# Pairing a Minibinder with a KEOPS Subunit

An aspartate sits among the leucines and valines of a target helix, a negative charge on a largely oily face. Beside that helix runs an open strand edge. Our target is a KEOPS complex subunit from Nitrososphaerota, and our design is an 88-residue minibinder.

Target: MHNYLKYKTISNKLVMKKNIEIDISIKFRKKSTAVIIAKSLDPDNKDFPEGLTMNQSVNNNVLEIKFKSNNVVETLLNTVDEVLAMIDMTSKTLEKVE

Starting binder: ESKYPRFILILQFGGFTLYLEYKARKGNTDKIKFLSYGFKSFSLNGEEVVEILLRIAEMLSERLPADLVVPVVVRIDEEYLEARLEEL

The predicted pose of the binder on its target:
Amino acid sequence: MHNYLKYKTISNKLVMKKNIEIDISIKFRKKSTAVIIAKSLDPDNKDFPEGLTMNQSVNNNVLEIKFKSNNVVETLLNTVDEVLAMIDMTSKTLEKVE
Amino acid sequence: ESKYPRFILILQFGGFTLYLEYKARKGNTDKIKFLSYGFKSFSLNGEEVVEILLRIAEMLSERLPADLVVPVVVRIDEEYLEARLEEL
């Protein structure tokens, strides 16, 4: 048996408030990459929007990031995108060292 | 060739755990497979939850390399969740 759902995305901003937790686990090829990326996120985490927190940790080659929010959903998603963009940028910088 | 990342989205709320496997393909954003234990079909409460999941999947697809394995767990407010069970 198969189950699938097709949804059309509503293009409106998500301006409602909800309690949301997002846990992201990224497994890198190298432990050093995970550590460097975790450090790049840590010193710059001072100014999260009201009601939003982020924690990160590294276990071997796995970077774990936890977001918690009780505020506007759109703000949470934008913050997650910014953090993922920082991870992408740092990862590409590390590839140059090869 | 397999250039598209695979994501496992784990949605937890109201005592339910739903496993969603997302395989992003360029130019094809409506192929999301929901994997649920013991259910034929289900409905999520409101289009907002669906939109949140789709936004997260799109961000992961755009930002992370295709060869990374990224399990993502999303826990959303305990507001009403309706899951309907249909037997075969």

All structures and binding outcomes here come from computation, and none has been measured.

That aspartate is target Asp81. The binder's second helix lies across it, while the binder's third strand pairs with the target's strand edge. Mutations always belong to the binder, and each mutant is built on and compared with the incumbent, our best design so far.

## 1. Val73 and Ile76

We begin in the pairing strand with p.Val73Asn and p.Ile76His. Val73 hydrogen-bonds backbone to backbone with target Asp23, and Ile76 rests on target Ile20. The mutant comes out far behind in the prediction, with no reliable binding pose. Replacing β-branched, strand-favoring residues with polar ones may undermine the pairing.

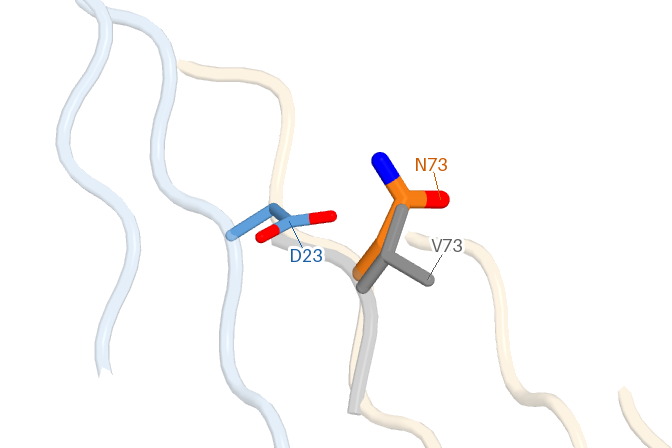
The p.Val73Asn site near target Asp23, with the old side chain gray, the new one orange and target residues blue. Only one of the repeated predictions is pictured each time, with dashes for its possible hydrogen bonds; a bond that most other predictions lack is treated as absent in the text.

## 2. Asp67 and Val69

Next, p.Asp67Gln and p.Val69Asn alter loop residues that have no lasting target contact. The result is a large predicted loss, and the binder's placement becomes uncertain. Contacts offer no explanation, though the loop may help position the following strand.

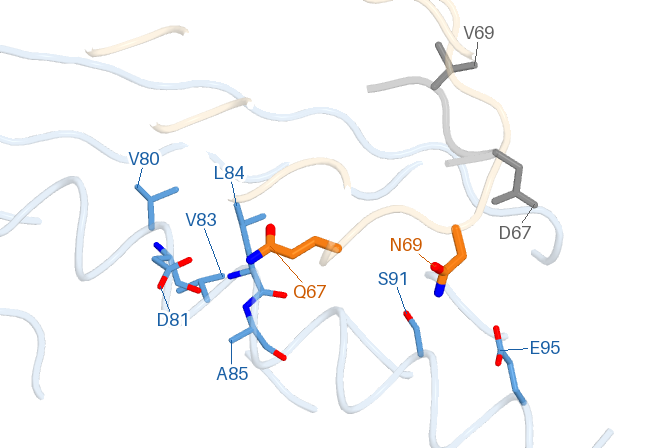
The p.Asp67Gln and p.Val69Asn mutant laid onto the earlier pose, with target Asp81, Leu84 and Ala85.

## 3. Met59 and Leu60

In the helix, we make p.Met59Tyr and p.Leu60Val. Met59 lies against target Leu77, Val80 and Asp81, while Leu60 grazes target Leu84. The pair is computed to be strongly unfavorable, and no dependable pose emerges. A rigid ring may not fit where flexible methionine does, and valine is a poorer helix former than leucine.

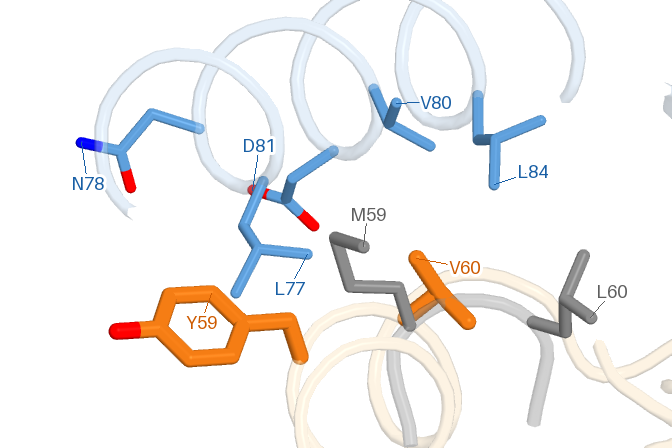
Mutations p.Met59Tyr and p.Leu60Val near target Leu77, Val80, Asp81 and Leu84.

## 4. Phe42 and Arg55

Now take p.Phe42Val and p.Arg55His. Phe42 touches target Leu5; Arg55 forms a salt bridge with target Glu74 and leans on target Leu77. These mutations are expected to reduce affinity. Val42 loses its contact, and His55 keeps only Leu77. Either shorter side chain could be responsible.

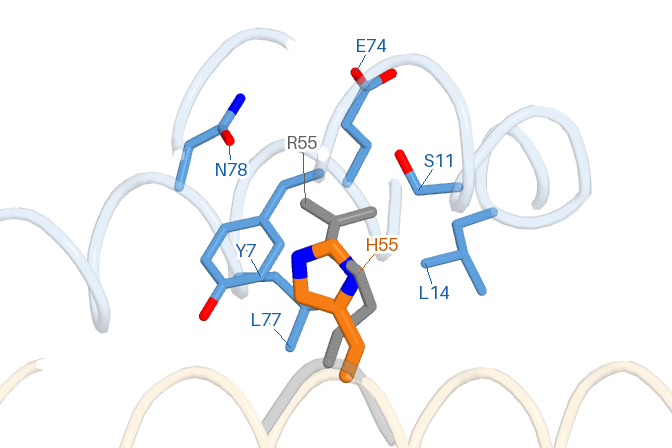
Mutation p.Arg55His with target Glu74 and Leu77.

## 5. Pro71 and Asp77

Mutations p.Pro71Glu and p.Asp77Glu sit in the pairing strand, where the old residues touch target Ser25 and Asn19, respectively, and bond to their backbones. This mutant comes out ahead in the prediction and becomes the incumbent, carrying both glutamates forward.

The side-chain contacts disappear, but the backbone bonds survive. In a shifted pose, Val69 adds a backbone bond to target Lys27, and Leu64 reaches target Leu84. Glutamate generally suits strands better than proline or aspartate, which may help extend the pairing, though we cannot divide the credit.

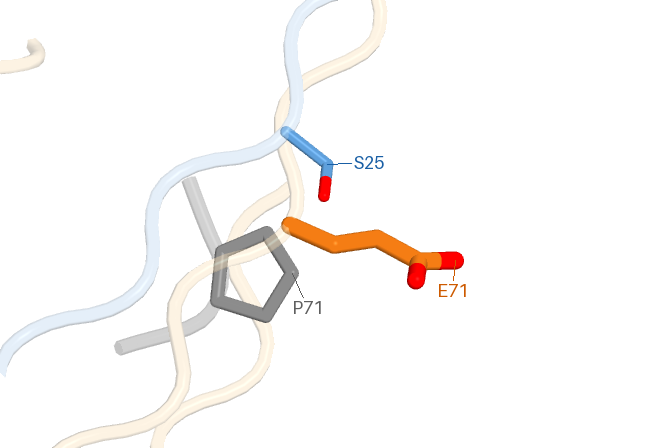
Mutation p.Pro71Glu beside target Ser25.

## 6. Asn45 and Arg75

Consider p.Asn45Glu and p.Arg75Asn. Asn45 touches target Met16, while Arg75 bonds to the backbone of target Glu21 and salt-bridges target Asp23. We see a predicted loss. Glu45 has no stable contact, and Asn75 retains only the backbone bond. Removing a positive charge beside this acidic stretch is a plausible cost.

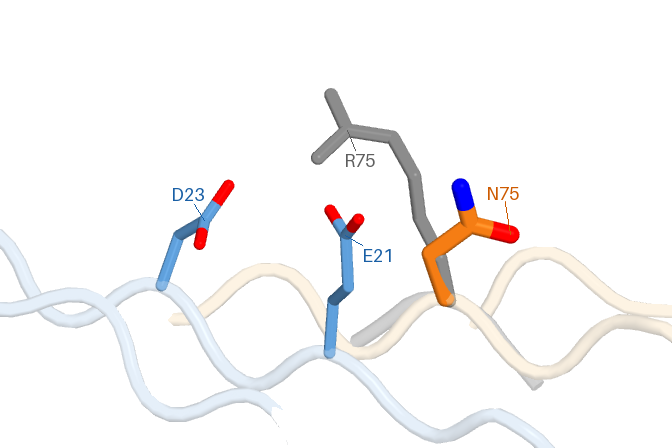
Mutation p.Arg75Asn opposite target Glu21 and Asp23.

## 7. Pro65 and Glu71

Here we try p.Pro65Tyr and p.Glu71Asn. Pro65 brushes target Asp88, and Glu71 pairs with the backbone of target Ser25. The mutant falls behind in the prediction. Tyr65 only skims target Lys92, Asn71 keeps its bond, and the shifted Leu64 leaves target Leu84. Lost loop rigidity or asparagine's weaker strand preference might contribute.

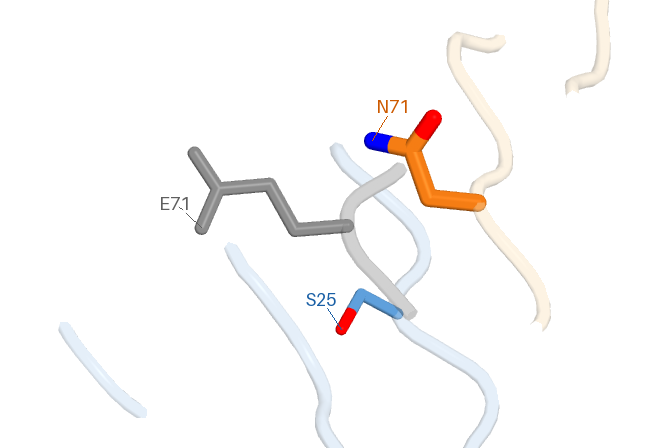
Mutation p.Glu71Asn beside target Ser25.

## 8. Arg55 and Leu85

With p.Arg55Glu and p.Leu85Ile, we alter the partner of target Glu74 and Leu77, plus a loop residue glancing off target Tyr7, Ile10 and Ser11. Predicted affinity is essentially unchanged, so the incumbent stays. Glu55 still rests on Leu77, and Ile85 remains peripheral. The Glu74 salt bridge looks dispensable, so its loss is a doubtful explanation for mutant 4.

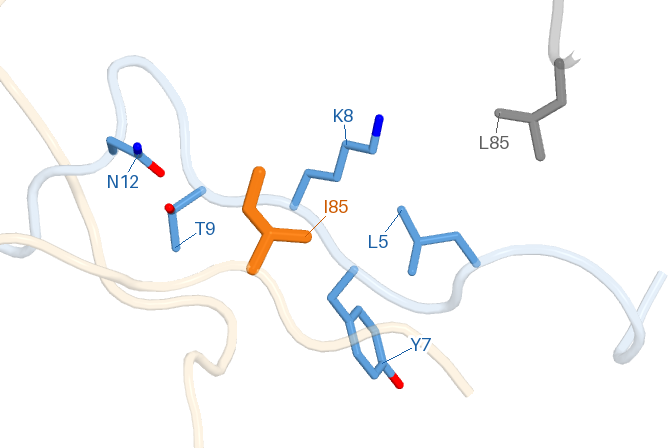
Mutation p.Leu85Ile near target Leu5, Tyr7 and Thr9, with the old binder laid onto the new pose.

## 9. Ile52 and Leu68

Mutations p.Ile52Phe and p.Leu68Glu change two hydrophobic contacts: Ile52 on target Val73, and Leu68 on target Ile26 and Phe28. They are expected to reduce affinity sharply, and the pose cannot be placed reliably. The ring may crowd its site, while glutamate brings charge to an oily patch.

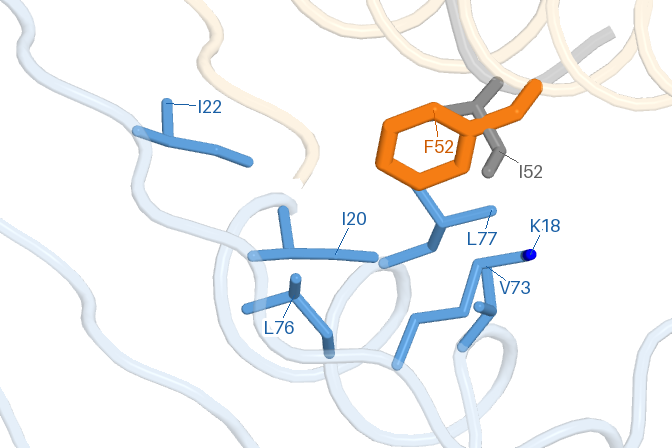
Mutation p.Ile52Phe among target Ile20, Ile22, Val73 and Leu77.

## 10. Arg63 and Glu82

We turn to p.Arg63Leu and p.Glu82Arg. Arg63 salt-bridges target Asp81 and lies along target Leu84 and Ala85; Glu82 has no persistent partner. A large predicted loss follows. In the shifted pose, Leu63 touches target Leu84 and Asp88 but cannot neutralize Asp81. That seems a likely cost, although Arg82, still without a partner, could be repelled by the target's lysine-rich strand.

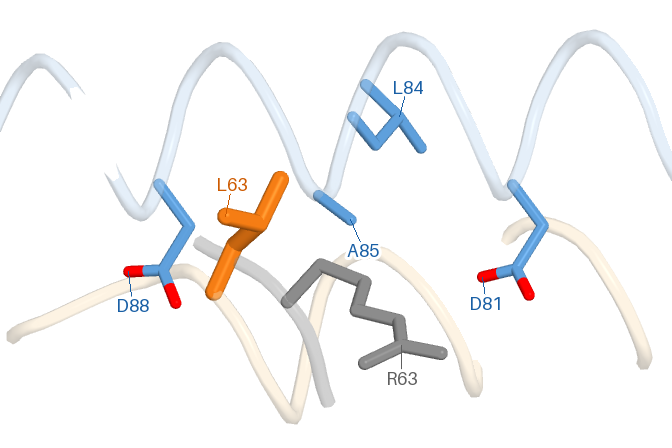
Mutation p.Arg63Leu with target Asp81, Leu84, Ala85 and Asp88.

## 11. Ile52 and Ile76

This time p.Ile52Phe accompanies p.Ile76Glu, replacing the isoleucines on target Val73 and Ile20. The combination is computed to be highly unfavorable. Phe52 spreads onto target Ile22 and Leu77, but the pose moves and Ile56 loses Ile22. Glu76 sits against hydrophobic Ile20, and Glu77 approaches the like charge of target Glu21. Crowding and misplaced charge are both plausible causes.

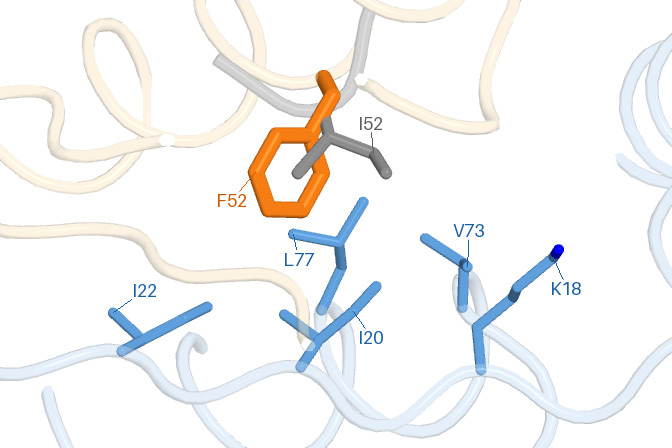
Mutation p.Ile52Phe with target Ile22, Val73 and Leu77.

## 12. Glu71 and Glu77

Mutations p.Glu71Pro and p.Glu77Asn revisit the backbone partners of target Ser25 and Asn19. The prediction puts this mutant far behind, without a trustworthy pose. It differs from the starting binder only in having asparagine for aspartate at 77. Since that design docks with Pro71, negative charge at 77 may matter, perhaps because target Lys17 and Lys18 are nearby.

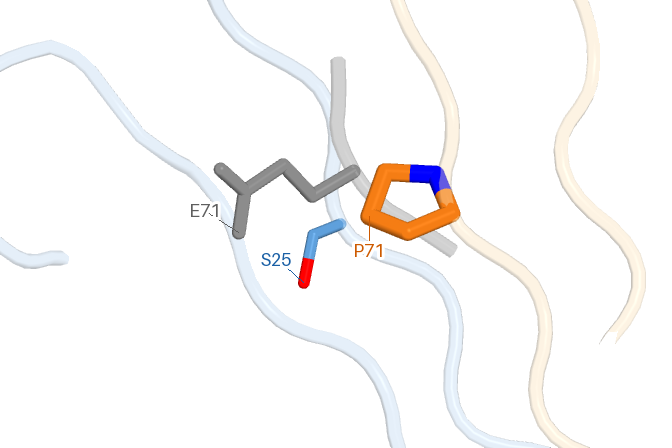
Mutation p.Glu71Pro beside target Ser25.

## 13. Asn45 and Leu81

Now p.Asn45Glu joins p.Leu81Ala. Asn45 contacts target Met16, and Leu81 bonds to the backbone of target Val15. The prediction is roughly level, and we keep the incumbent. As the pose shifts, Glu45 salt-bridges target Lys13, while Ala81 bonds to target Leu14 and touches Met16. Glu45 appears tolerable, pointing toward p.Arg75Asn as the cost in mutant 6.

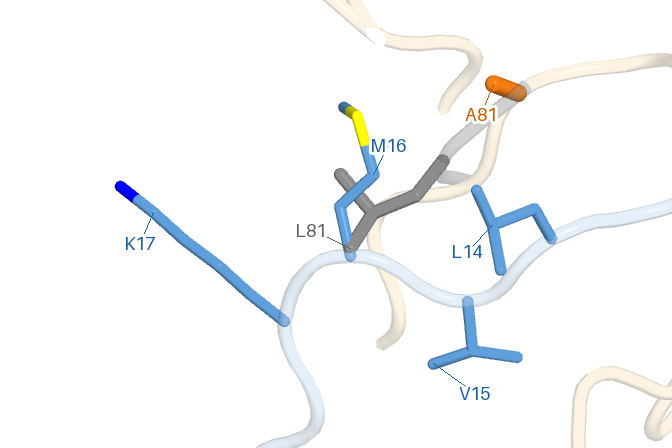
Mutation p.Leu81Ala along target Leu14, Val15 and Met16.

## 14. Asn45 and Leu60

We next pair p.Asn45Asp with p.Leu60Ile, changing the contact with target Met16 and a light touch on target Leu84. The computed effect is about neutral, and neither is retained. The pose shifts, Asp45 lets go of Met16, and Ile60 still grazes Leu84. Position 45 seems permissive.

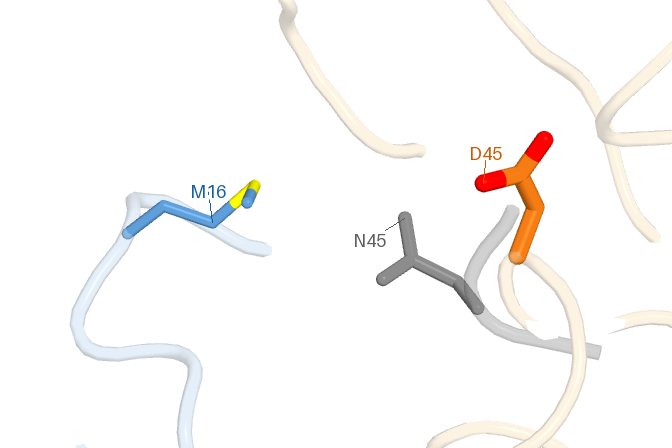
Mutation p.Asn45Asp near target Met16.

## 15. Val74 and Arg84

Take p.Val74Ile and p.Arg84Glu. Strand residue Val74 rests on target Ile22, and loop residue Arg84 brushes target Ile10. Together they are expected to enhance affinity greatly, and both enter the new incumbent.

Ile74 stays on Ile22, and Glu84 skims target Thr9. The pose adjusts: Tyr80 gains target Lys13, while Glu48 loses its salt bridge to target Lys18 and Leu64 leaves target Leu84. Isoleucine may fill the hydrophobic seam better while preserving β-branching, and glutamate may suit the target's basic N-terminal region. Neither is tested alone.

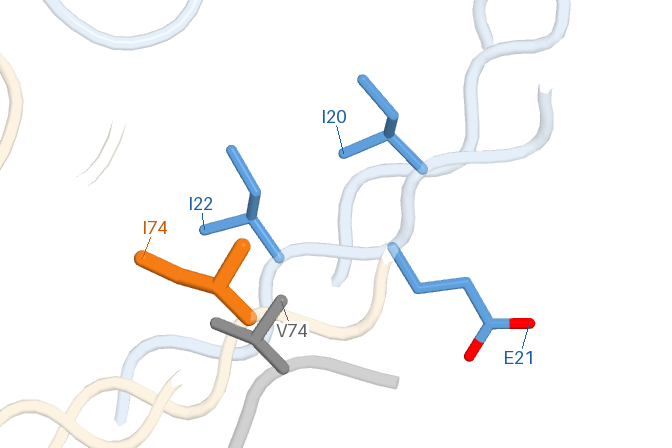
Mutation p.Val74Ile by target Ile20, Glu21 and Ile22.

## 16. Pro5 and Glu86

Mutations p.Pro5Lys and p.Glu86Ala lie near the binder's ends. Pro5 has no regular target contact, and Glu86 lightly touches target Lys6 and Thr9. They are computed to be unfavorable. Neither new residue holds a contact, and the shifted Glu79 loses its backbone bond to target Met16. Both make the binder more positive, possibly a poor match for the target's lysines.

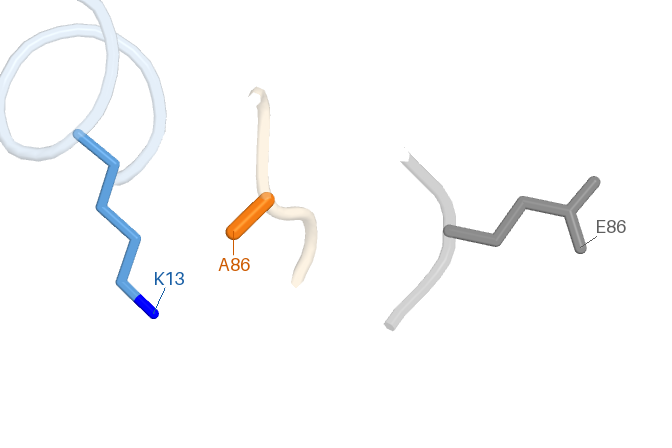
Mutation p.Glu86Ala and target Lys13, with the old binder laid onto the new pose.

## 17. Glu78 and Ala83

Here the mutations are p.Glu78Tyr and p.Ala83Gly. Glu78 lies against target Val15 and Lys18, and Ala83 bonds to the backbone of target Asn12. The outcome is a predicted loss. Tyr78 keeps only Lys18, and Gly83 gives up the bond, merely brushing target Lys13. Glycine's flexibility may fray the pairing, and tyrosine removes an acid beside lysines.

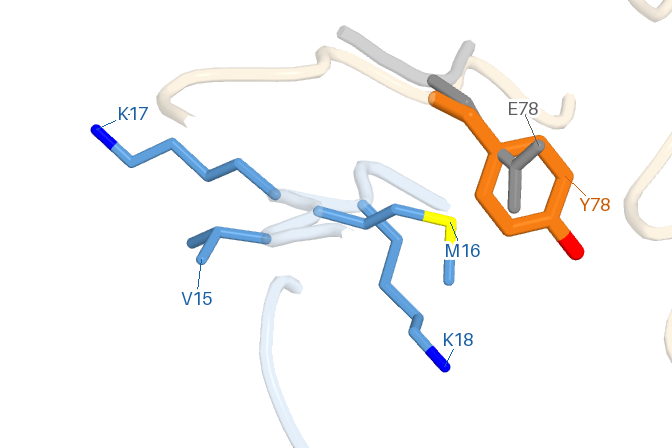
Mutation p.Glu78Tyr along target Val15, Met16, Lys17 and Lys18.

## 18. Met59 and Glu82

Consider p.Met59Val and p.Glu82Ser. Met59 now spans target Leu77, Val80, Asp81 and Leu84, while Glu82 touches target Lys13. Affinity is expected to drop steeply. Val59 reaches only Asp81, Ser82 loses its contact, and the shifted Arg75 parts from target Asp23. Valine probably leaves the hydrophobic patch underfilled, though the lost acid may also count.

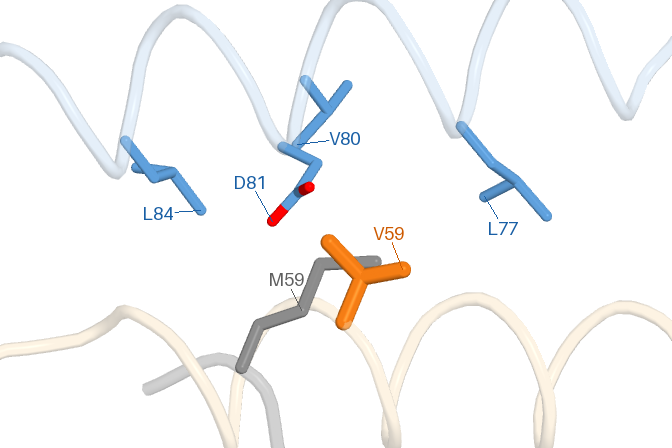
Mutation p.Met59Val facing target Leu77, Val80, Asp81 and Leu84.

## 19. Glu71 and Ala83

Mutations p.Glu71Ala and p.Ala83Val alter the backbone partners of target Ser25 and Asn12. This mutant comes out far behind in the prediction. Ala71 keeps its bond, but Val83 trades its own for side-chain contact with target Val15. Glu79 and Leu81 also lose backbone bonds, to target Met16 and Leu14. Added bulk at 83 may dislodge this end of the pairing, although Ala71 cannot be excluded.

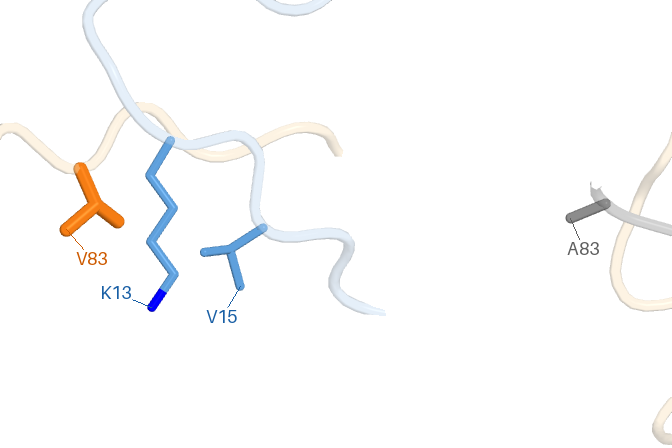
Mutation p.Ala83Val near target Lys13 and Val15, with the old binder laid onto the new pose.

## What the target wants

The best design is mutant 15, carrying p.Pro71Glu, p.Val74Ile, p.Asp77Glu and p.Arg84Glu. It shows a large predicted gain over the start, with a confidently modelled interface.

Final binder: ESKYPRFILILQFGGFTLYLEYKARKGNTDKIKFLSYGFKSFSLNGEEVVEILLRIAEMLSERLPADLVVEVVIRIEEEYLEAELEEL

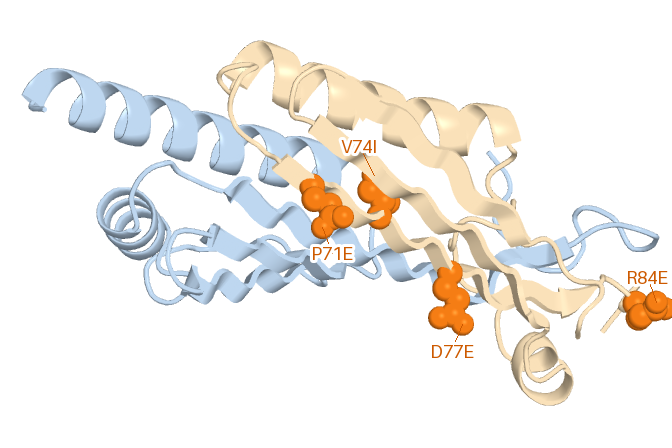
The final complex, with target pale blue, binder pale orange and side chains that differ from the start as orange spheres.

The predictions favor long backbone pairing, from binder Val69 at target Lys27 to binder Ala83 at target Asn12. Along it, binder Val70, Val72, Ile74 and Ile76 lay branched hydrophobic side chains against target Ile26, Ile24, Ile22 and Ile20. Arginine at binder 75 complements target Asp23, and glutamates at 71, 77 and 84 feature in the predicted gains.

On the binder helix, the predictions favor aliphatic residues at 52, 56 and 60, flexible methionine at 59 across target Leu77, Val80 and Leu84, and arginine at 63 for target Asp81. Binder positions 45 and 55 appear more forgiving.

Because the mutations come in pairs, the cautions are inferences. The predictions argue against aromatic rings at binder 52 or 59, a short side chain at 59, polar replacements at 68 or 76, glycine or valine at 83, and removing acids near the target's lysine-rich stretch.